# Redesigning a helical minibinder against an Anaerococcus phosphoesterase, round by round

## The two chains and the site

Target, a phosphoesterase from Anaerococcus (possibly one domain of it): MKVLVVSDTHGYVDDVLKFLNTNKVNLIIHAGDFSEDALKIKSISGIKTLRVKGNNDYLDNTSPDQRIINIYNHRILLVHGHKENVYYSKNSLIDKAIENECEMVIFGHTHTYCEDYDENFNIILLNPGSVSLPRDMIKSMAMIEINDYIKIKKICIN
Binder, the starting 84-residue minibinder: SPRGVLRIAAKLIAYAVRALESGASVEYMEALAEAMRVHAPVLDEVVEELRRAGSPQLPFYEKMREGFRKVLKKLEEEIKRARQ

Co-folded model of the target and the binder:
């Protein structure tokens, strides 16, 4: 199963849609800012899209603050990261992952790509970065290939 | 319950990691290691219960047990080192 992970699109979805024209995926995950962009991606691409509310989605009354996503035997926590203080540490993400029995956390907010593994709790942490407004100089998304294992690939845009 | 056992395991891991990072006293690290050794068979039993039930949660609890055992080993090694 192939999953495209995007976050912090801030109204700019063209590069996501261009990628989807030439790359088949089964699911799209959007980690917020703007959750409305996830609706636009779903409408245009026709691909199932799961979303959460980011810190700039204050007018959105329909998206949850977090989701638990089950793909085969893999439980994945989806949050934006603003309520978890991800600029200071990943501790709140790890705590929430354990509380929800999730082996992986997908988050956003920082506009910086992060692919990390907490060796003490054996939890995967993924931030796809921003496809439009990167703070690490590289527009990015992530592809997850899920079967018996989770494989992550960074996708750089220009 | 499996969830209660999980929460205790996670707290013990967190306390042990903090003790290792901050250079806690040998006495404190020994108390943590003892608590972890007491909890280890309880965590093992929950994992086996989930295995017998064919629970979809088994892989997560197995990973928690693996992390718990690894952190306990690190803590025991640091106690040994600190006593030299």
């Amino acid at each position: 199963m192939k999953v495209l992970v995007v976050s912090d699109t801030h109204g700019y979805v063209d590069d996501v849609l261009k990628f989807l024209n030439t790359n088949k995926v089964n699911l799209i995950i959007h980690a917020g800012d703007f959750s409305e962009d996830a609706l636009k991606i779903k409408s245009i691409s026709g691909i199932k899209t799961l979303r959460v509310k980011g810190n700039n989605d204050y007018l959105d009354n329909t998206s949850p603050d977090q989701r638990i996503i089950n793909i085969y035997n893999h439980r994945i926590l989806l949050v934006h990261g603003h309520k978890e203080n991800v600029y200071y540490s990943k501790n709140s993400l790890i705590d929430k992952a354990i509380e929800n029995e999730c082996e992986m956390v997908i988050f956003g907010h920082t506009h910086t790509y992060c692919e990390d593994y907490d060796e003490n709790f054996n939890i995967i942490l993924l931030n796809p970065g921003s496809v439009s407004l990167p703070r690490d100089m590289i527009k990015s998304m992530a592809m997850i290939e899920i079967n018996d294992y989770i494989k992550i690939k960074k996708i750089c845009i220009n | 319950s499996p969830r209660g056992v999980l929460r205790i395991a996670a707290k013990l891991i967190a306390y042990a990691v903090r003790a290792l990072e901050s250079g806690a006293s040998v006495e404190y690290m020994e108390a943590l290691a003892e608590a972890m050794r007491v909890h280890a068979p309880v965590l093992d039993e929950v994992v086996e219960e989930l295995r017998r039930a064919g629970s979809p949660q088994l892989p997560f609890y197995e990973k928690m047990r693996e992390g718990f055992r690894k952190v306990l080993k690190k803590l025991e090694e640091e106690i040994k080192r600190a006593r030299q």

Every structure and every outcome below is computed by a prediction model; none of it has been measured at the bench.

The binder meets the target through its helices 1 and 3. The target's side of the interface is strikingly acidic: E99 ends a short helix, and E101 and E103 sit in the loop that follows. Beside them lie two greasy residues, I98 and F121, and two polar ones, N120 and N122.

In the starting model, the binder's R3 and R7 pair with the acidic residues from helix 1, while its L6, A10 and I13 cover I98 and F121. From helix 3, the binder's Q57 and Y61 both hydrogen-bond to E101, F60 packs along the acidic loop, K63 reaches E103 and N122, and M64 rests on I98 and F121. This design is the first reference. Each round is compared with the reference of the moment, which changes only when a variant is predicted to beat it.

## Round 1: V17->Q + M64->I

The V17->Q + M64->I variant is scored against the reference, and its predicted binding is judged worse. The binder's V17, in helix 1, packs on the target's N120; Q17 makes only loose contact with N120 and N91. In helix 3, I64 keeps M64's packing on I98 and F121. Elsewhere, the binder's R3 loses its salt bridge with E101, and K63 loses its hold on N122. New hydrogen bonds from the binder's E21 to N91 and K74 to N120 apparently don't make up for this. The polar side chain at 17 may be the weak point, but the two mutations aren't separated. The starting design stays the reference.

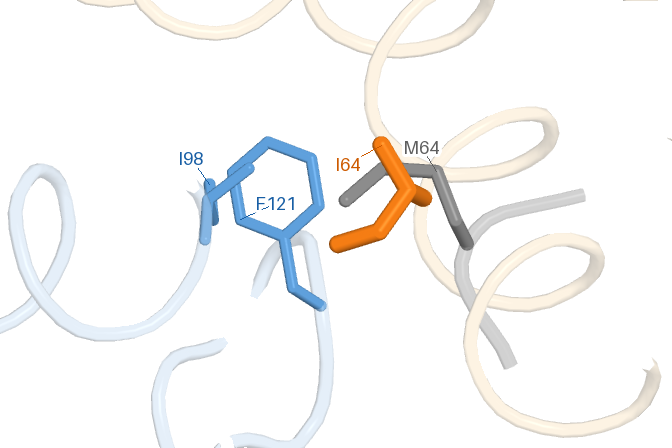
Close-up of M64->I, with the old side chain gray, the new one orange and the target's I98 and F121 blue. Throughout, dashed lines are the polar contacts of just the one model drawn; the text follows the consensus of the predictions, so the two can differ.

## Round 2: Q57->R

Binding with Q57->R is predicted to improve, so R57 enters the reference. This position opens helix 3, facing the target's E101. Q57 offers E101 a hydrogen bond; R57 forms a salt bridge with it, hydrogen-bonds to its backbone, and packs on both E101 and R75. The likely reason is charge: a positive side chain suits an acidic partner, even with the target's own R75 close by.

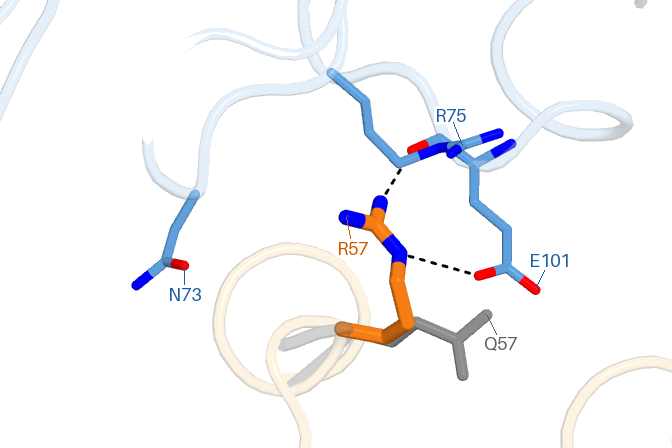
Close-up of Q57->R beside the target's N73, R75 and E101.

## Round 3: R3->E + V17->I + R57->H

As a variant of the reference, R3->E + V17->I + R57->H is predicted to be a far weaker binder of the target. The model finds no pose it trusts, so the new contacts can't be read. What is at stake is clear from the reference: the binder's R3 hydrogen-bonds to the backbone of E99 and pairs with E101, V17 packs on N120, and R57 grips E101. Glutamate at 3 would bring negative charge to an acidic patch, which is a plausible cause, but with three mutations together the blame can't be assigned. The reference stands.

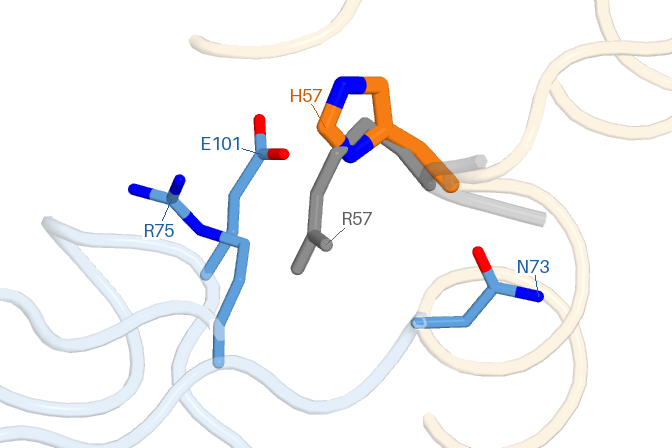
Close-up of R57->H beside the target's N73, R75 and E101.

## Round 4: Y61->R

Regarding the target, the Y61->R variant is predicted to be a much worse binder than the reference, which is kept. Y61 lies in helix 3, where it packs on the target's E101 and hydrogen-bonds to it. With R61 the model offers no reliable pose. Arginine carries the charge that should please E101, so the loss is more likely to come from the missing aromatic ring.

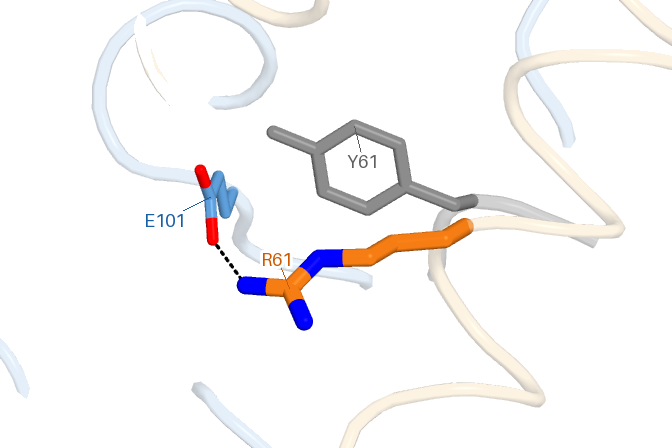
Close-up of Y61->R beside the target's E101.

## Round 5: A10->F + K70->M

In the A10->F + K70->M variant, recognition of the target is predicted to be far poorer than in the reference, which doesn't change. The binder's A10, in the middle of helix 1, packs on I98. F10 keeps that contact and adds D95 and F121. In helix 3, K70 only grazes E119 and N122, whereas M70 packs on E119. Both new side chains touch more of the target, yet the binder's L6 loses its packing on E101. A large ring may be too big for the place of an alanine, though K70->M could share the blame.

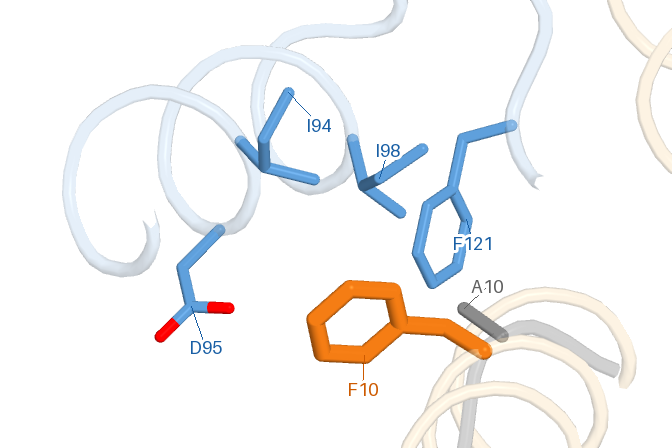
Close-up of A10->F beside the target's I94, D95, I98 and F121.

## Round 6: A10->R + V71->I

The verdict on A10->R + V71->I is much reduced binding, again as a prediction, and the reference holds its place. R10 finds a salt bridge with the target's D95 and packs on I98 and F121. In helix 3, V71 packs on N120, but I71 merely brushes it. The binder's R3 loses its hydrogen bond to the backbone of E99, and L6 again lets go of E101. As with F10, bulk at position 10 is a reasonable suspect, but here too a second mutation came along.

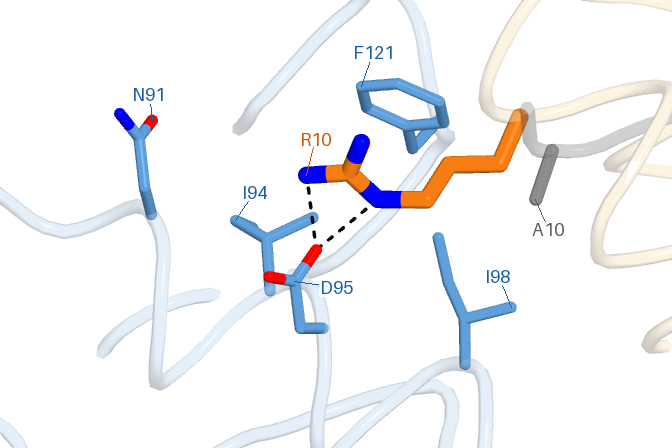
Close-up of A10->R beside the target's N91, I94, D95, I98 and F121.

## Round 7: Y61->E

The Y61->E variant is scored against the reference, and its predicted binding is judged far worse. The reference keeps Y61, with its packing on the target's E101 and its hydrogen bond there. No dependable pose emerges for E61. Glutamate would set like charge against E101, but arginine, with the opposite charge, fails here too. What the two replacements share is the loss of the aromatic ring, which is probably the larger part of the story.

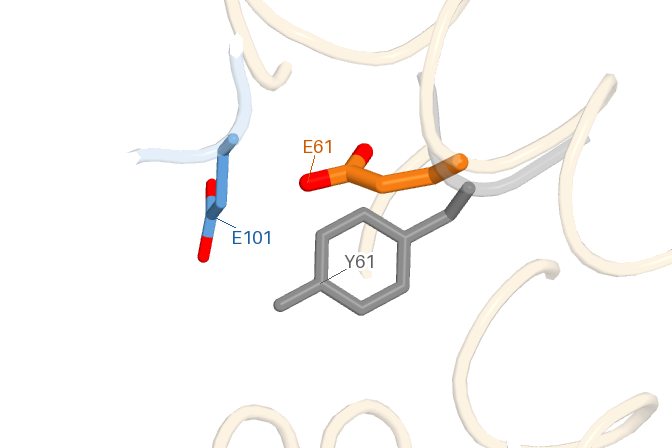
Y61->E laid onto the earlier design's pose, beside the target's E101.

## Round 8: R3->W

Binding with R3->W is predicted to worsen greatly, and R3 stays in the reference. Near the start of helix 1, R3 hydrogen-bonds to the backbone of the target's E99 and forms a salt bridge with E101. W3 packs on I98 and E99 instead and makes neither polar contact. The binder's L6 also loses its packing on E101, and R57 its hydrogen bond to the E101 backbone. The likely reason is that an uncharged side chain, however large, can't stand in for positive charge at this acidic patch.

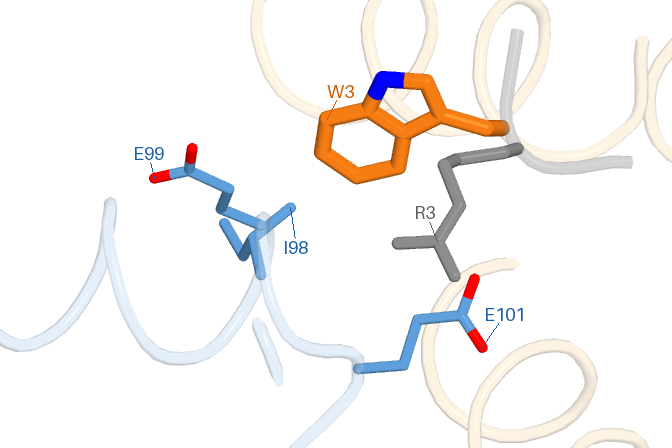
Close-up of R3->W beside the target's I98, E99 and E101.

## Round 9: P56->N + M64->I

As a variant of the reference, P56->N + M64->I is predicted to be a stronger binder of the target, and both mutations are carried forward. Position 56 sits in the loop just before helix 3, where proline and asparagine alike only skim the target's N73. I64 packs on F121 but gives up M64's contact with I98. These contacts don't explain the gain. M64->I was also part of the weaker pair in round 1, so its effect can't be read from either round alone.

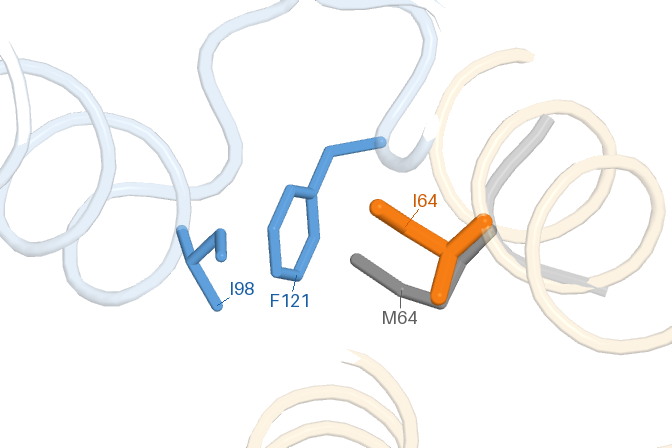
Close-up of M64->I beside the target's I98 and F121.

## Round 10: A14->I

Regarding the target, the A14->I variant is predicted to be a much worse binder than the reference, so A14 remains. This helix 1 residue lightly touches the target's F121. With I14 the model can't settle on a credible pose. Only size really changes here, from one greasy side chain to a bulkier one, so crowding is the natural inference.

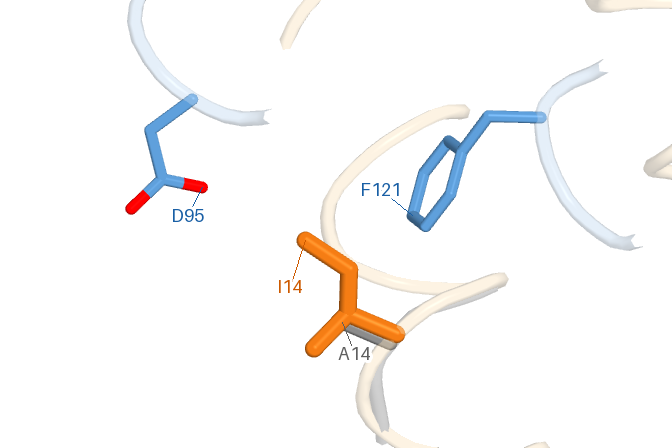
A14->I laid onto the earlier design's pose, beside the target's D95 and F121.

## Round 11: N56->Y + G67->F + K70->R

In the N56->Y + G67->F + K70->R variant, recognition of the target is predicted to be far poorer than in the reference, which is retained. There, the binder's N56 skims N73, G67 lies lightly against N120 and N122, and K70 hydrogen-bonds to the backbone of E119. The variant yields no pose worth interpreting. Replacing a glycine that touches the target with phenylalanine adds a lot of bulk and may be the trouble, but the three mutations can't be told apart.

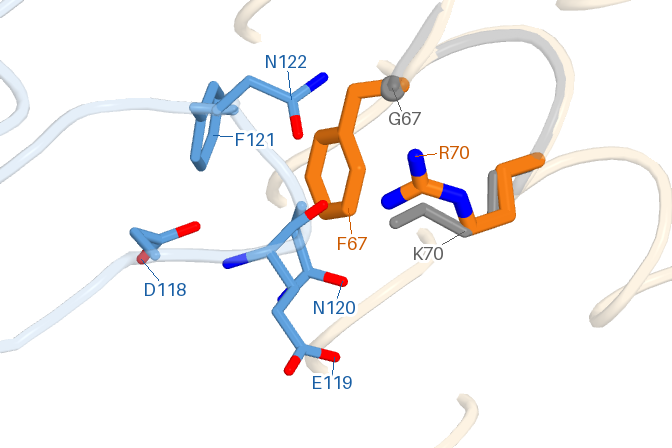
G67->F and K70->R laid onto the earlier design's pose, beside the target's D118, E119, N120, F121 and N122.

## Round 12: V17->Y

The verdict on V17->Y is much reduced predicted binding, and the reference keeps its valine. Y17 still packs on the target's N120, as V17 does. Around it, the binder's F60 gains I123 and K63 gains a salt bridge with E103, while R57 loses its hydrogen bond to the E101 backbone and V71 its packing on N120. Tyrosine's extra size may disturb its neighbors, but the contacts don't account for so large a drop.

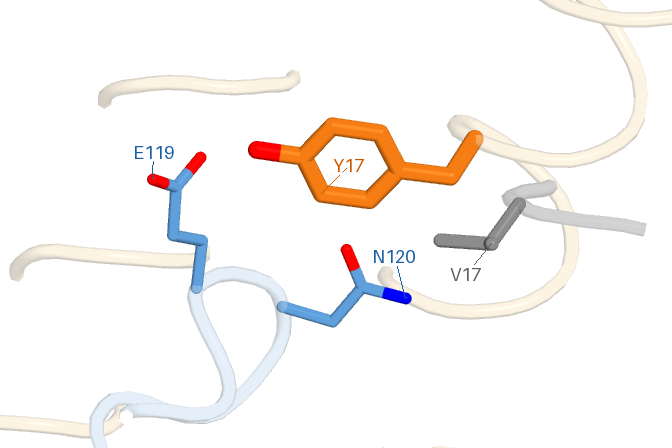
Close-up of V17->Y beside the target's E119 and N120.

## Round 13: R57->A

The R57->A variant is scored against the reference, and its predicted binding is judged far worse. The reference keeps R57, which bridges to the target's E101 and packs on R75. A57 just grazes E101. The binder's F60 picks up I98 and I123, evidently too little to compensate. With a single mutation the inference is fairly direct: position 57 needs a side chain that can make polar contacts.

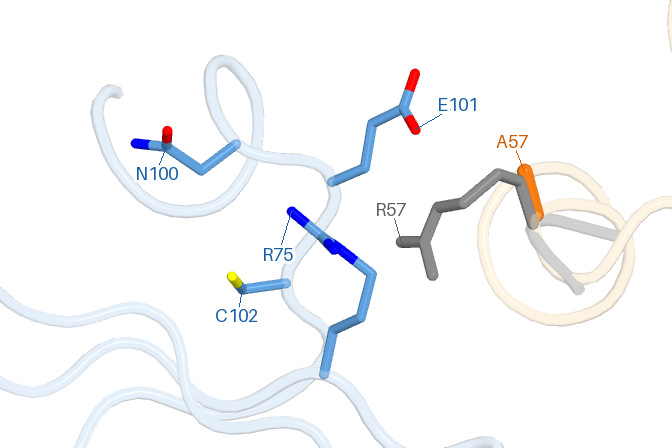
Close-up of R57->A beside the target's R75, N100, E101 and C102.

## Round 14: K63->Y

Binding with K63->Y is predicted to worsen greatly, leaving the reference as it was. In helix 3, K63 packs on the target's E103 and N122, and its backbone hydrogen-bonds to N122. Y63 keeps only the packing on N122. The disturbance spreads to helix 1: the binder's R3 loses the E99 backbone and ends up near R75, a like charge, while I13 and V17 lose their packing on N120. A bulky ring at 63 probably shifts how the binder sits.

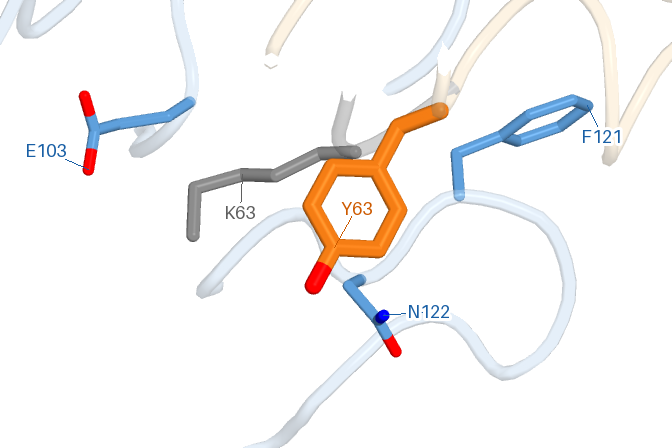
Close-up of K63->Y beside the target's E103, F121 and N122.

## Round 15: L6->K + K63->N + K70->G

As a variant of the reference, L6->K + K63->N + K70->G is predicted to be an about equally effective binder of the target; it isn't adopted. K6 trades L6's packing on I98 for a hydrogen bond to that residue's backbone and a salt bridge with E101. N63 gives up E103 but keeps its backbone hydrogen bond to N122, and its side chain adds one to the N122 backbone. G70 has no lasting contact, so K70's bond to the E119 backbone is gone. The binder's R57 also loosens its grip on E101. Gains and losses may simply cancel.

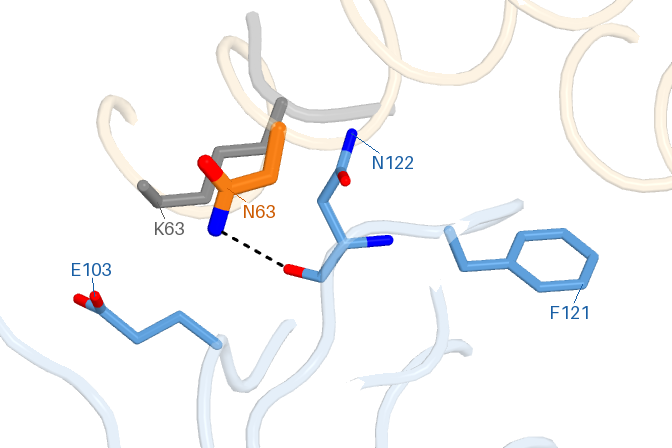
Close-up of K63->N beside the target's E103, F121 and N122.

## Round 16: R57->Q

Regarding the target, the R57->Q variant is predicted to be a much worse binder than the reference, and R57 stays. Q57 still packs on the target's E101 and hydrogen-bonds to it, but the salt bridge, the bond to the E101 backbone and the contact with R75 all vanish. This reverses round 2 in a changed background and points the same way. The likely cost is the lost charge pairing, with nothing new to replace it.

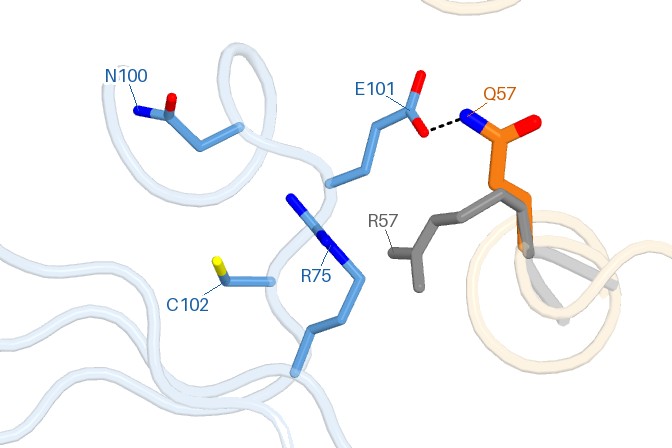
Close-up of R57->Q beside the target's R75, N100, E101 and C102.

## Round 17: P59->Y

In the P59->Y variant, recognition of the target is predicted to be improved over the reference, and Y59 is carried forward. Near the start of helix 3, P59 has no steady contact with the target. Y59 packs on N73 and H74. The binder's F60 also gains I98, while R57 loses its hydrogen bond to the E101 backbone. An aromatic side chain probably helps by covering target surface that proline leaves bare.

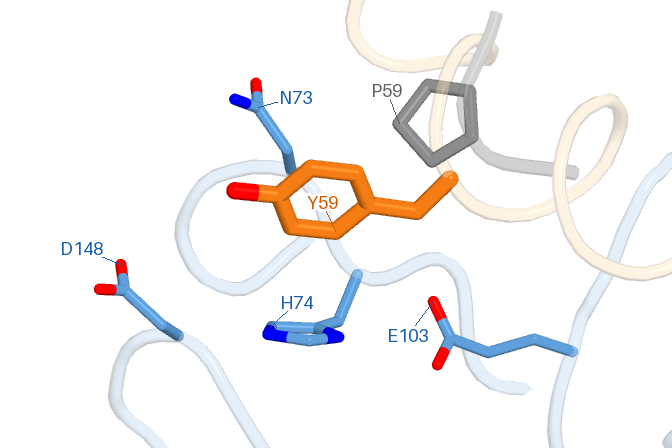
Close-up of P59->Y beside the target's N73, H74, E103 and D148.

## Round 18: V38->E + R57->H + K63->N

The verdict on V38->E + R57->H + K63->N is improved predicted binding, and all three mutations enter the reference. Position 38, in helix 2, has no steady target contact before or after. R57 now holds only E101, by packing and a salt bridge; H57 packs on and hydrogen-bonds to both E101 and R75. N63 drops E103 but keeps its packing on N122 and its backbone hydrogen bond there. The binder's L6 regains E101. Histidine's polar contacts with both neighbors may help, but no single mutation earns the credit. H57 was also in round 3's failed trio, so its company seems to matter.

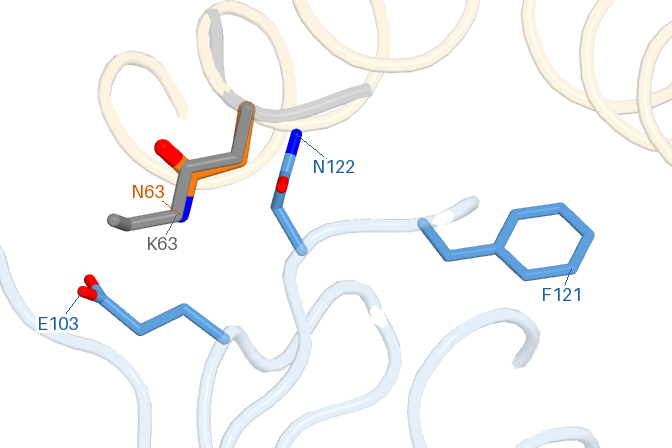
Close-up of K63->N beside the target's E103, F121 and N122.

## The final design

The round 18 variant is the best of the run, and is predicted to bind far better than the starting design. It differs from the start by V38->E, P56->N, Q57->H, P59->Y, K63->N and M64->I.

Final binder: SPRGVLRIAAKLIAYAVRALESGASVEYMEALAEAMREHAPVLDEVVEELRRAGSNHLYFYENIREGFRKVLKKLEEEIKRARQ

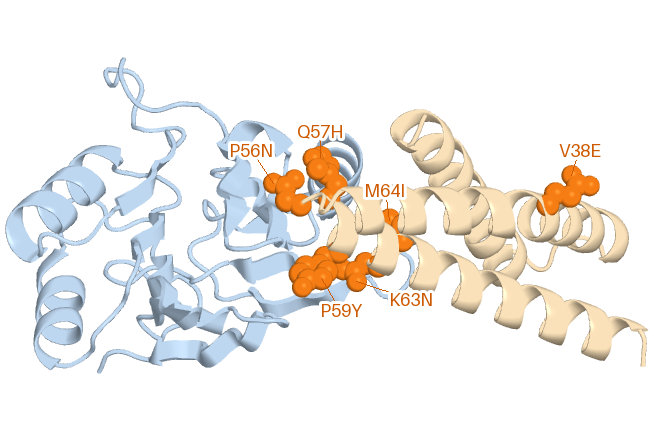
The whole final complex, with the target pale blue, the binder pale orange and the side chains that differ from the start shown as orange spheres.

## What this target wants from a binder

The predictions favor a binder that answers the acidic stretch E99 to E103 with positive or polar side chains. At position 3 they favor arginine: tryptophan alone fares far worse, and glutamate fails in company. Position 57 wants a side chain with strong polar contacts to E101. Arginine beats glutamine and alanine, and histidine does well in the final combination. Position 61 wants its tyrosine, since neither charge replaces it.

The greasy patch around I98 and F121 favors compact packing from helix 1. Position 14 should stay small, and position 10 probably should too, though its larger side chains were never tried alone. Valine at 17 is the safest choice: tyrosine alone is much worse, while glutamine and isoleucine appear only in weaker combinations. L6 and I13 pack well here; lysine at 6 is tolerated in one mixed variant, and I13 was never varied.

Along helix 3, an aromatic residue at 59 is favored for N73 and H74. Position 63 accepts lysine or asparagine, both of which keep the backbone bond to N122, but not tyrosine. Isoleucine at 64 and asparagine at 56 belong to the best design, where N56 hydrogen-bonds to the target's N70, but their separate worth is unproven, as is that of E38. What to avoid is bulk where the helices sit close to the target, and the loss of the polar contacts that hold E101.